Nanobody mutations against a cyclin-like domain

The starting design was a nanobody modelled against the helices and C-terminal tail of a cyclin-like domain-containing protein from flowering plants (Mesangiospermae). All structures and binding outcomes here were computed, and none was measured experimentally.

Target: MKILGEALKLCQPINSNSISVHRPRFCTLLQLNKSAQELAAHIGEVVINKCFCTRRNPISISAADIYLACQLEDKRKTQAEICKVTGLTEVTLCKVYKELQQCPP

Starting nanobody: EVQLVESGGGVVQPGGSLRLSCVASRIDFSNNDWAWYRQTPGNQRDWLATIFINGGPLYADSVKGRFTVSRDNAKNTVYLQMNSLRPEDTALYYCRDVNNGYWGQGTLVTVSS

Co-folded model of the target and the binder:
């Protein structure tokens, strides 16, 4: 019986290096300018520092950071476009983005 | 027509404080995210802070700890409390409806001795 791993769903910290590995590739594929890439990186740093512990997958965090950065830089990308590049489902991206919006100060 | 009106700008000495307001009309204020930006001549608008629909804030490193963004849904108003102002904070300050992309006309803040 594999109770321990499934029942505990351990919250593990995600460091900025894990997120930063994926972000440049996604930004290039989405053809984002430098300003949007830098803002996405900043959002990722804030998210890590605010204990975003329900999301351990750095790909998911990177995608949500990019989505918000695109909104703020008026370089809008649809969730579908970001999912195509990152491999996420739109359901997953939407959930992670809502959790990002609830990040405490 | 959608209208975003910033106010509260002015001249203040270094170390001083200002509170900016942005009143939105003819738009669904409560269901949107709102953001503040600033712009100096010859430069792009720099993002400063966002206040999400649920009231959670996000700040640029350059203003974190000095600026506080907030919202009052009953008044269709987003605020930027600016403390410990520095000469480099001198700029035209804009609010923005992040969801729809509308901009205000800006309010000028000058920090000088």
């Amino acid at each position: 019986m594999k109770i321990l791993g499934e029942a505990l769903k351990l919250c593990q910290p995600i460091n900025s290096n894990s997120i930063s590995v994926h972000r440049p590739r996604f930004c290039t594929l989405l053809q984002l300018n430098k300003s949007a890439q830098e803002l996405a990186a900043h959002i990722g740093e804030v998210v890590i520092n605010k204990c975003f512990c329900t999301r351990r997958n750095p790909i998911s965090i990177s995608a949500a950071d990019i989505y918000l950065a695109c909104q703020l830089e008026d370089k809008r990308k649809t969730q579908a476009e970001i999912c195509k590049v990152t491999g996420l489902t739109e359901v997953t991206l939407c959930k992670v983005y809502k959790e990002l919006q609830q990040c405490p100060p | 027509e959608v209208q975003l009106v910033e106010s509260g700008g002015g001249v203040v000495q270094p170390g001083g404080s200002l509170r900016l307001s942005c009143v939105a009309s003819r738009i669904d204020f409560s269901n949107n995210d709102w953001a503040w930006y600033r712009q100096t001549p010859g430069n792009q608008r720099d993002w400063l802070a966002t206040i999400f629909i649920n009231g959670g804030p996000l700040y640029a490193d350059s203003v974190k700890g000095r600026f506080t963004v907030s919202r009052d849904n009953a008044k269709n108003t987003v605020y930027l409390q600016m403390n410990s102002l520095r000469p480099e904070d001198t700029a035209l300050y804009y609010c923005r409806d992040v969801n729809n992309g509308y901009w205000g006309q800006g309010t000028l803040v000058t920090v000088s001795s």

Numbering runs sequentially along each chain, without an antibody scheme. The nanobody's framework Trp47 lay against target Leu39, His42 and Leu72, while CDR2 stretched from target Val46 to the tail. Asp33 in CDR1 hydrogen-bonded to target Gln101, and CDR3 met the target from Gln71 to Arg76. Each mutant was built on the running best and compared with it.

Mutant 1 combined F52G and L58M in CDR2 with R96F in CDR3. Phe52 had packed against target Leu68 and Gln101, and Leu58 against Val46. Arg96 had formed a salt bridge with target Asp74 and hydrogen bonds to the backbone of Gln71 and Leu72. The set was predicted to destabilize the complex greatly. No reliable pose emerged, and lost packing or lost charge pairing could each have contributed.

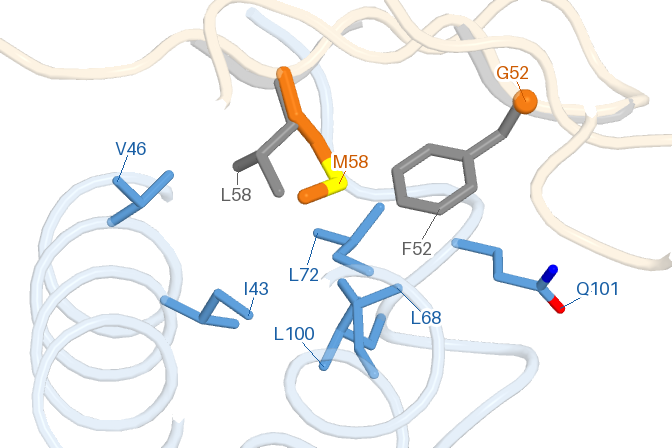
L58M and F52G overlaid on the earlier pose, with old side chains gray, new ones orange, and target residues including Val46, Leu68 and Gln101 blue. The close-ups each come from a single predicted structure, whose polar contacts are dashed; the discussion ignores those that don't recur across predictions.

Mutant 2 carried F52I alone, replacing the ring beside target Leu68 and Gln101. The prediction was a strongly destabilized complex. The nanobody's placement became uncertain, perhaps because isoleucine, although hydrophobic, branches too near the backbone for this site.

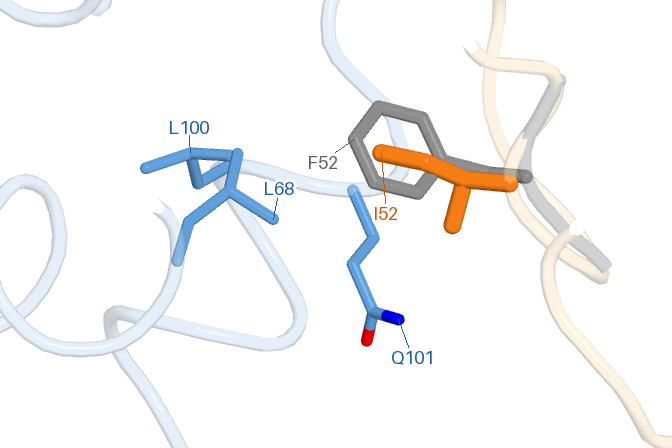
F52I overlaid on the earlier pose, near target Leu68, Leu100 and Gln101.

In mutant 3, N54D and Y59R in CDR2 accompanied G101L in CDR3. Asn54 had rested on target Gln102, the Tyr59 backbone had hydrogen-bonded to His42, and Gly101 had grazed Arg76. Together they were predicted to destabilize the complex severely. With no dependable pose, the effects of the new charges and added bulk could not be separated.

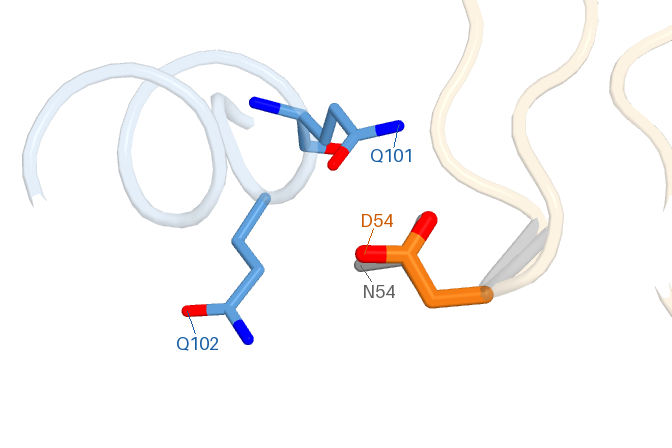
N54D overlaid on the earlier pose, near target Gln101 and Gln102.

Mutant 4, N100Y, changed a CDR3 residue that only brushed target Arg76. Predicted stability was essentially unchanged, and the running best stayed. Tyrosine made equally little contact, suggesting a peripheral position.

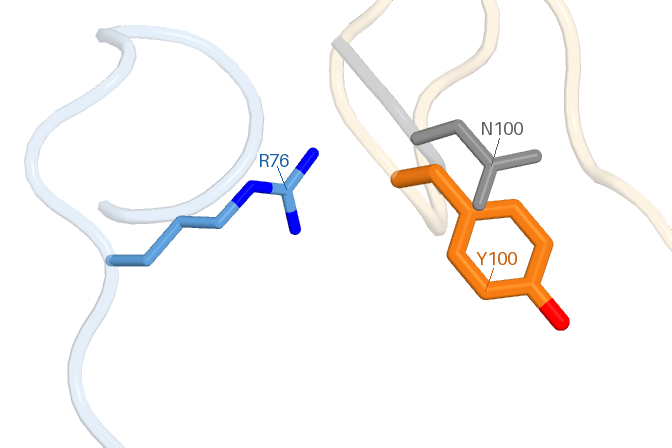
N100Y beside target Arg76.

Mutant 5 brought together D33E, L58T and G101Y. Asp33 had bonded to target Gln101, Leu58 had touched Val46, and Gly101 had skimmed Arg76. A large destabilization was predicted. The model found no convincing pose; threonine may have covered Val46 poorly, but either larger replacement could also have interfered.

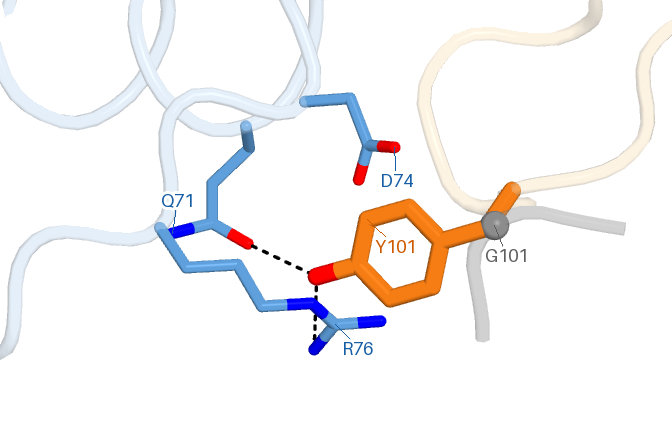
G101Y with target Gln71, Asp74 and Arg76.

Mutant 6 altered CDR2 through T50S, N54G and P57W. Thr50 had scarcely reached target Leu72, while Asn54 and Pro57 had packed on Gln102 and Pro105. These mutations were predicted to destabilize the complex. The pose was uncertain, possibly because adding glycine and removing proline loosened the loop.

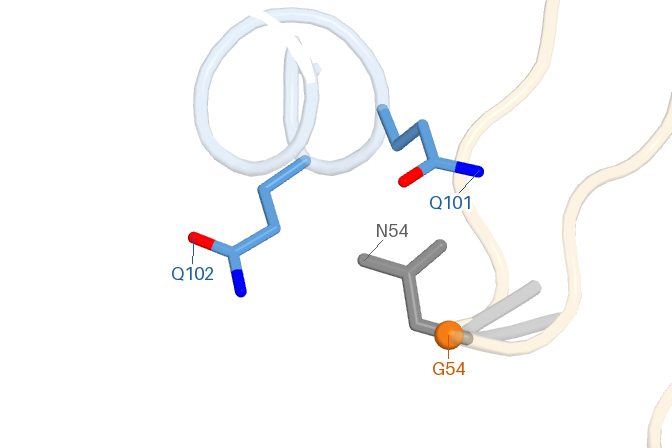
N54G overlaid on the earlier pose, near target Gln101 and Gln102.

Mutant 7 was A35I, at a CDR1 residue in faint contact with target Leu72. It was predicted to destabilize the complex sharply. No clear pose remained, and there may have been too little room for a larger side chain.

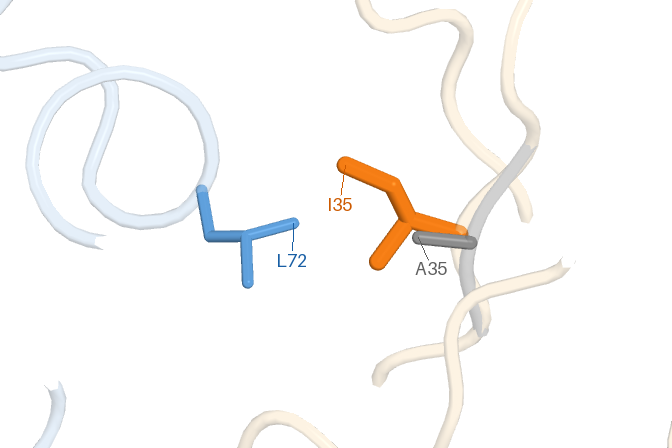
A35I overlaid on the earlier pose, near target Leu72.

Mutant 8 combined D33N, N54Y and P57Q, whose original residues had contacted target Gln101, Gln102 and Pro105, respectively. The combination was predicted to stabilize the complex greatly and became the running best. Asn33 kept the hydrogen bond without a charge, Tyr54 packed on Gln102, and Gln57 hardly reached Pro105. These similar contacts did not explain the gain, and no single mutation could be credited.

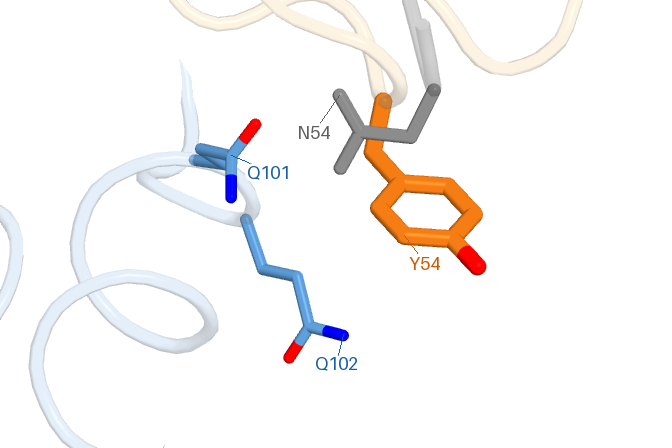
N54Y beside target Gln101 and Gln102.

Mutant 9, G56Y, replaced a CDR2 glycine lightly touching target Cys103. The complex was predicted to be heavily destabilized. It had no trustworthy pose, suggesting that the ring crowded the target's tail or that the loop needed glycine's backbone freedom.

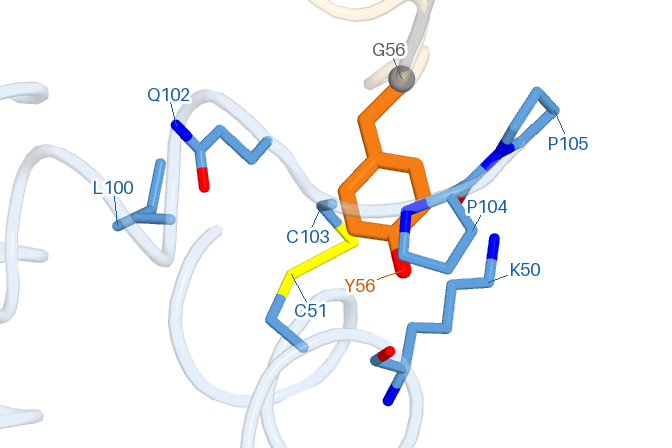
G56Y overlaid on the earlier pose, near target Lys50, Cys103 and Pro104.

Mutant 10 introduced T50R, G56K and L58R. Thr50 and Gly56 had grazed target Leu72 and Cys103, and Leu58 now packed on Ile43 and Val46. Prediction indicated a major destabilization. The pose was unresolved, plausibly because long, positive side chains suited neither the hydrophobic surface nor nearby target Lys50.

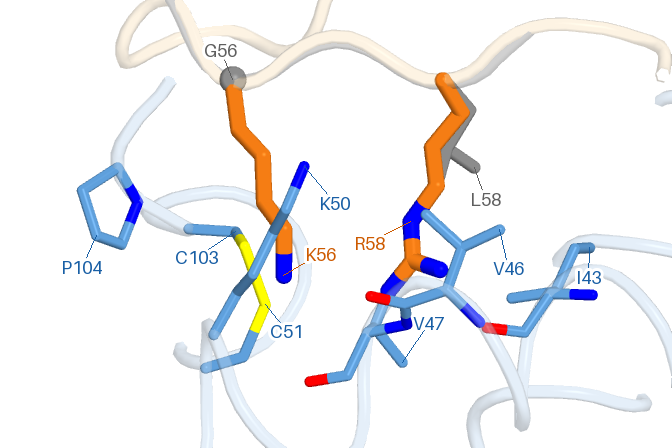
L58R and G56K overlaid on the earlier pose, near target Ile43, Val46, Lys50 and Cys103.

Mutant 11, R96T, exchanged the arginine that paired with target Asp74 and bonded to the Gln71 and Leu72 backbone, close to the like-charged Arg76. This was predicted to destabilize the complex greatly. No firm pose was found, probably because threonine lacked both the reach and the charge for those interactions.

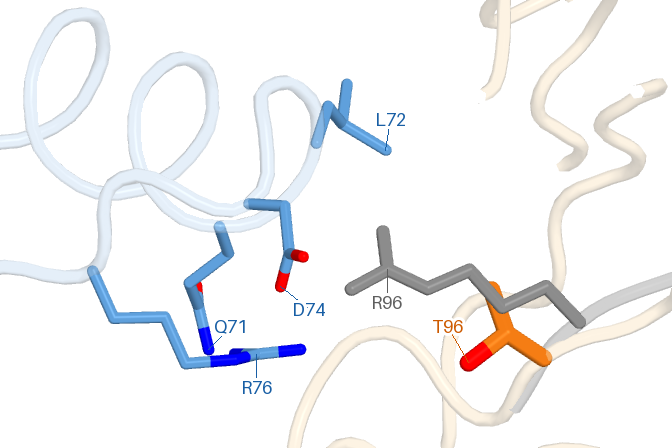
R96T with target Gln71, Leu72, Asp74 and Arg76.

Mutant 12 carried F52Y, I53N and Y59L in CDR2. Phe52 had packed on target Leu68, Leu100 and Gln101, Ile53 had brushed Gln101, and the Tyr59 backbone had bonded to His42. The predicted result was strong destabilization. Placement was again unreliable; a hydroxyl among the target's leucines was one possible cause.

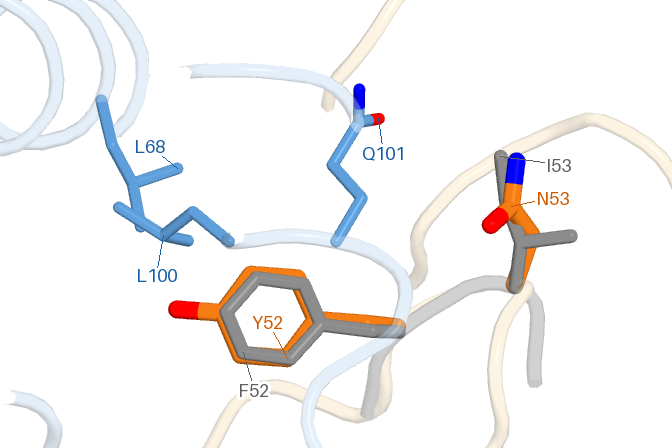
F52Y and I53N overlaid on the earlier pose, near target Leu68, Leu100 and Gln101.

Mutant 13 combined T50V, beside target Leu72, with F52W and Y59H, at the contacts with Leu68, Leu100 and Gln101 and with His42. It was predicted to destabilize the complex. Val50 packed on target Leu72, and the His59 backbone still bonded to His42, which nanobody Leu58 now also touched. Trp52 retained Leu68 and Gln101 but lost Leu100, so its larger ring may have fitted poorly, though it was not tested alone.

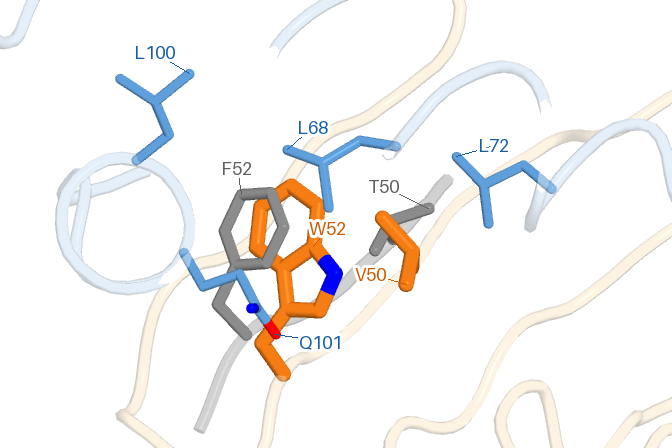
F52W and T50V with target Leu68, Leu72, Leu100 and Gln101.

Mutant 14, R96S, returned to the partner of target Asp74 and the Gln71 and Leu72 backbone. Severe destabilization of the complex was predicted. Serine held no consistent target contact, supporting the inference that this position needed arginine's length and charge.

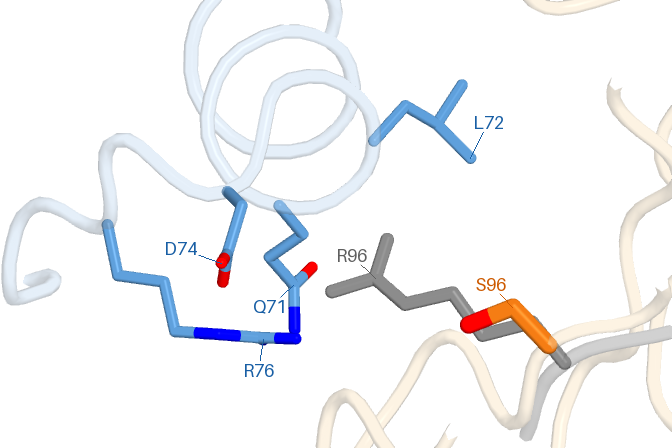
R96S with target Gln71, Leu72, Asp74 and Arg76.

Mutant 15 was F52L, at the ring against target Leu68, Leu100 and Gln101. Predicted to stabilize the complex, it became the running best. Leu52 packed on Gln101, and neighboring Ile53 gained packing and a backbone-to-backbone hydrogen bond with that same target residue. A smaller side chain may have let CDR2 settle closer. Isoleucine's different result, albeit in the starting design, suggested that shape mattered as well as size.

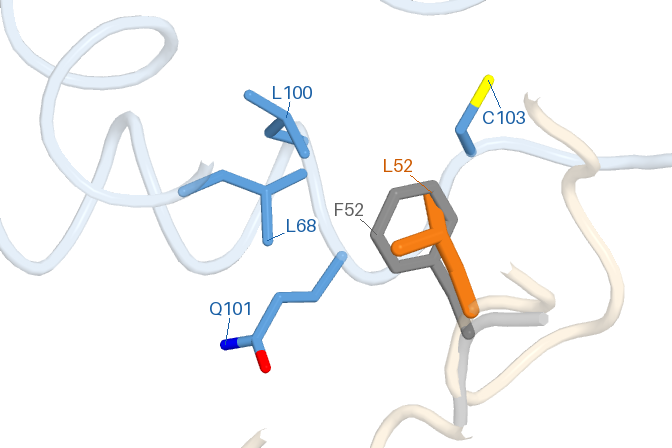
F52L with target Leu68, Leu100, Gln101 and Cys103.

Mutant 16, N99D, changed a CDR3 residue by then only skimming target Gln71, Arg76 and Gln101. The complex was predicted to be about as stable as before, so the mutation was not kept. Asp99 packed against and hydrogen-bonded to target Tyr97, and Thr50 packed on target Leu72. The cost of shielding a charge from water may have offset these contacts.

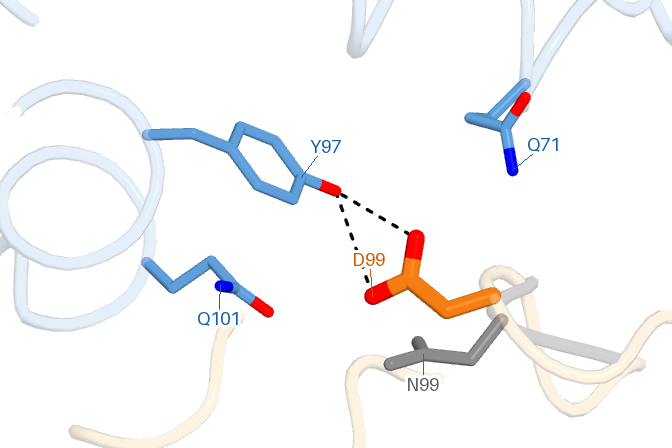
N99D with target Gln71, Tyr97 and Gln101.

Mutant 17, Y54A, trimmed the side chain lying on target Gln102. This was predicted to stabilize the complex and became the running best. Ala54 still touched Gln102 and gained a backbone-to-backbone hydrogen bond with target Gln101, against which Asn33 now packed. The ring was evidently dispensable, and removing it probably allowed the backbones to approach.

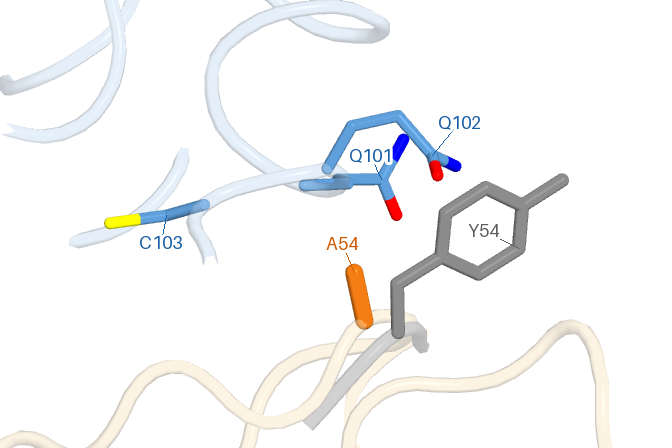
Y54A with target Gln101, Gln102 and Cys103.

Mutant 17 was the best design overall, carrying D33N, F52L, N54A and P57Q. Its modelled interface was confident, and its complex was predicted to be far more stable than the starting one.

Final nanobody: EVQLVESGGGVVQPGGSLRLSCVASRIDFSNNNWAWYRQTPGNQRDWLATILIAGGQLYADSVKGRFTVSRDNAKNTVYLQMNSLRPEDTALYYCRDVNNGYWGQGTLVTVSS

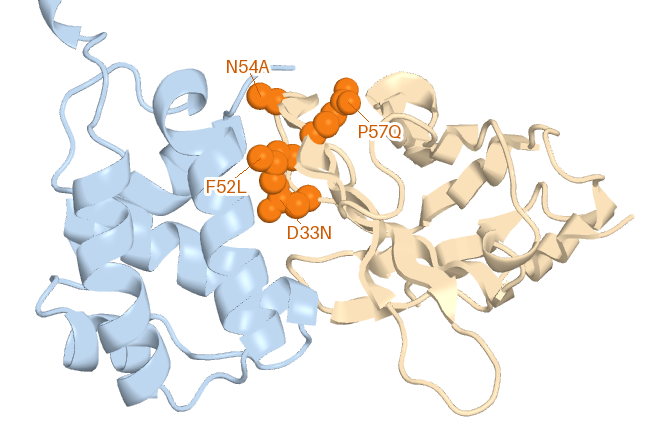
The final complex, with the target pale blue, the nanobody pale orange and side chains differing from the start as orange spheres.

The predictions favored a compact CDR2 against the target's last helix and tail: leucine at 52 on Leu100 and Gln101, alanine at 54, and glycine at 56. In that arrangement, the Ile53 and Ala54 backbones bonded to the backbone of target Gln101, and Gly56 to that of Cys103. Polar Asn33 bonded to target Tyr97 and Gln101, though its benefit was never isolated.

Elsewhere, the predictions favored arginine at 96 for target Asp74 and the Gln71 backbone. Hydrophobic contacts were retained from Trp47 to target Leu39, His42 and Leu72, from Leu58 to Ile43 and Val46, and from Val98 to Gln71 and Leu72, although Trp47 and Val98 were never varied. The predictions argued against short replacements at 96, isoleucine at 52 and bulk at 35 or 56, and less directly against larger rings at 52 or positive charges along CDR2. The mutations tried at 99 and 100 offered no predicted gain.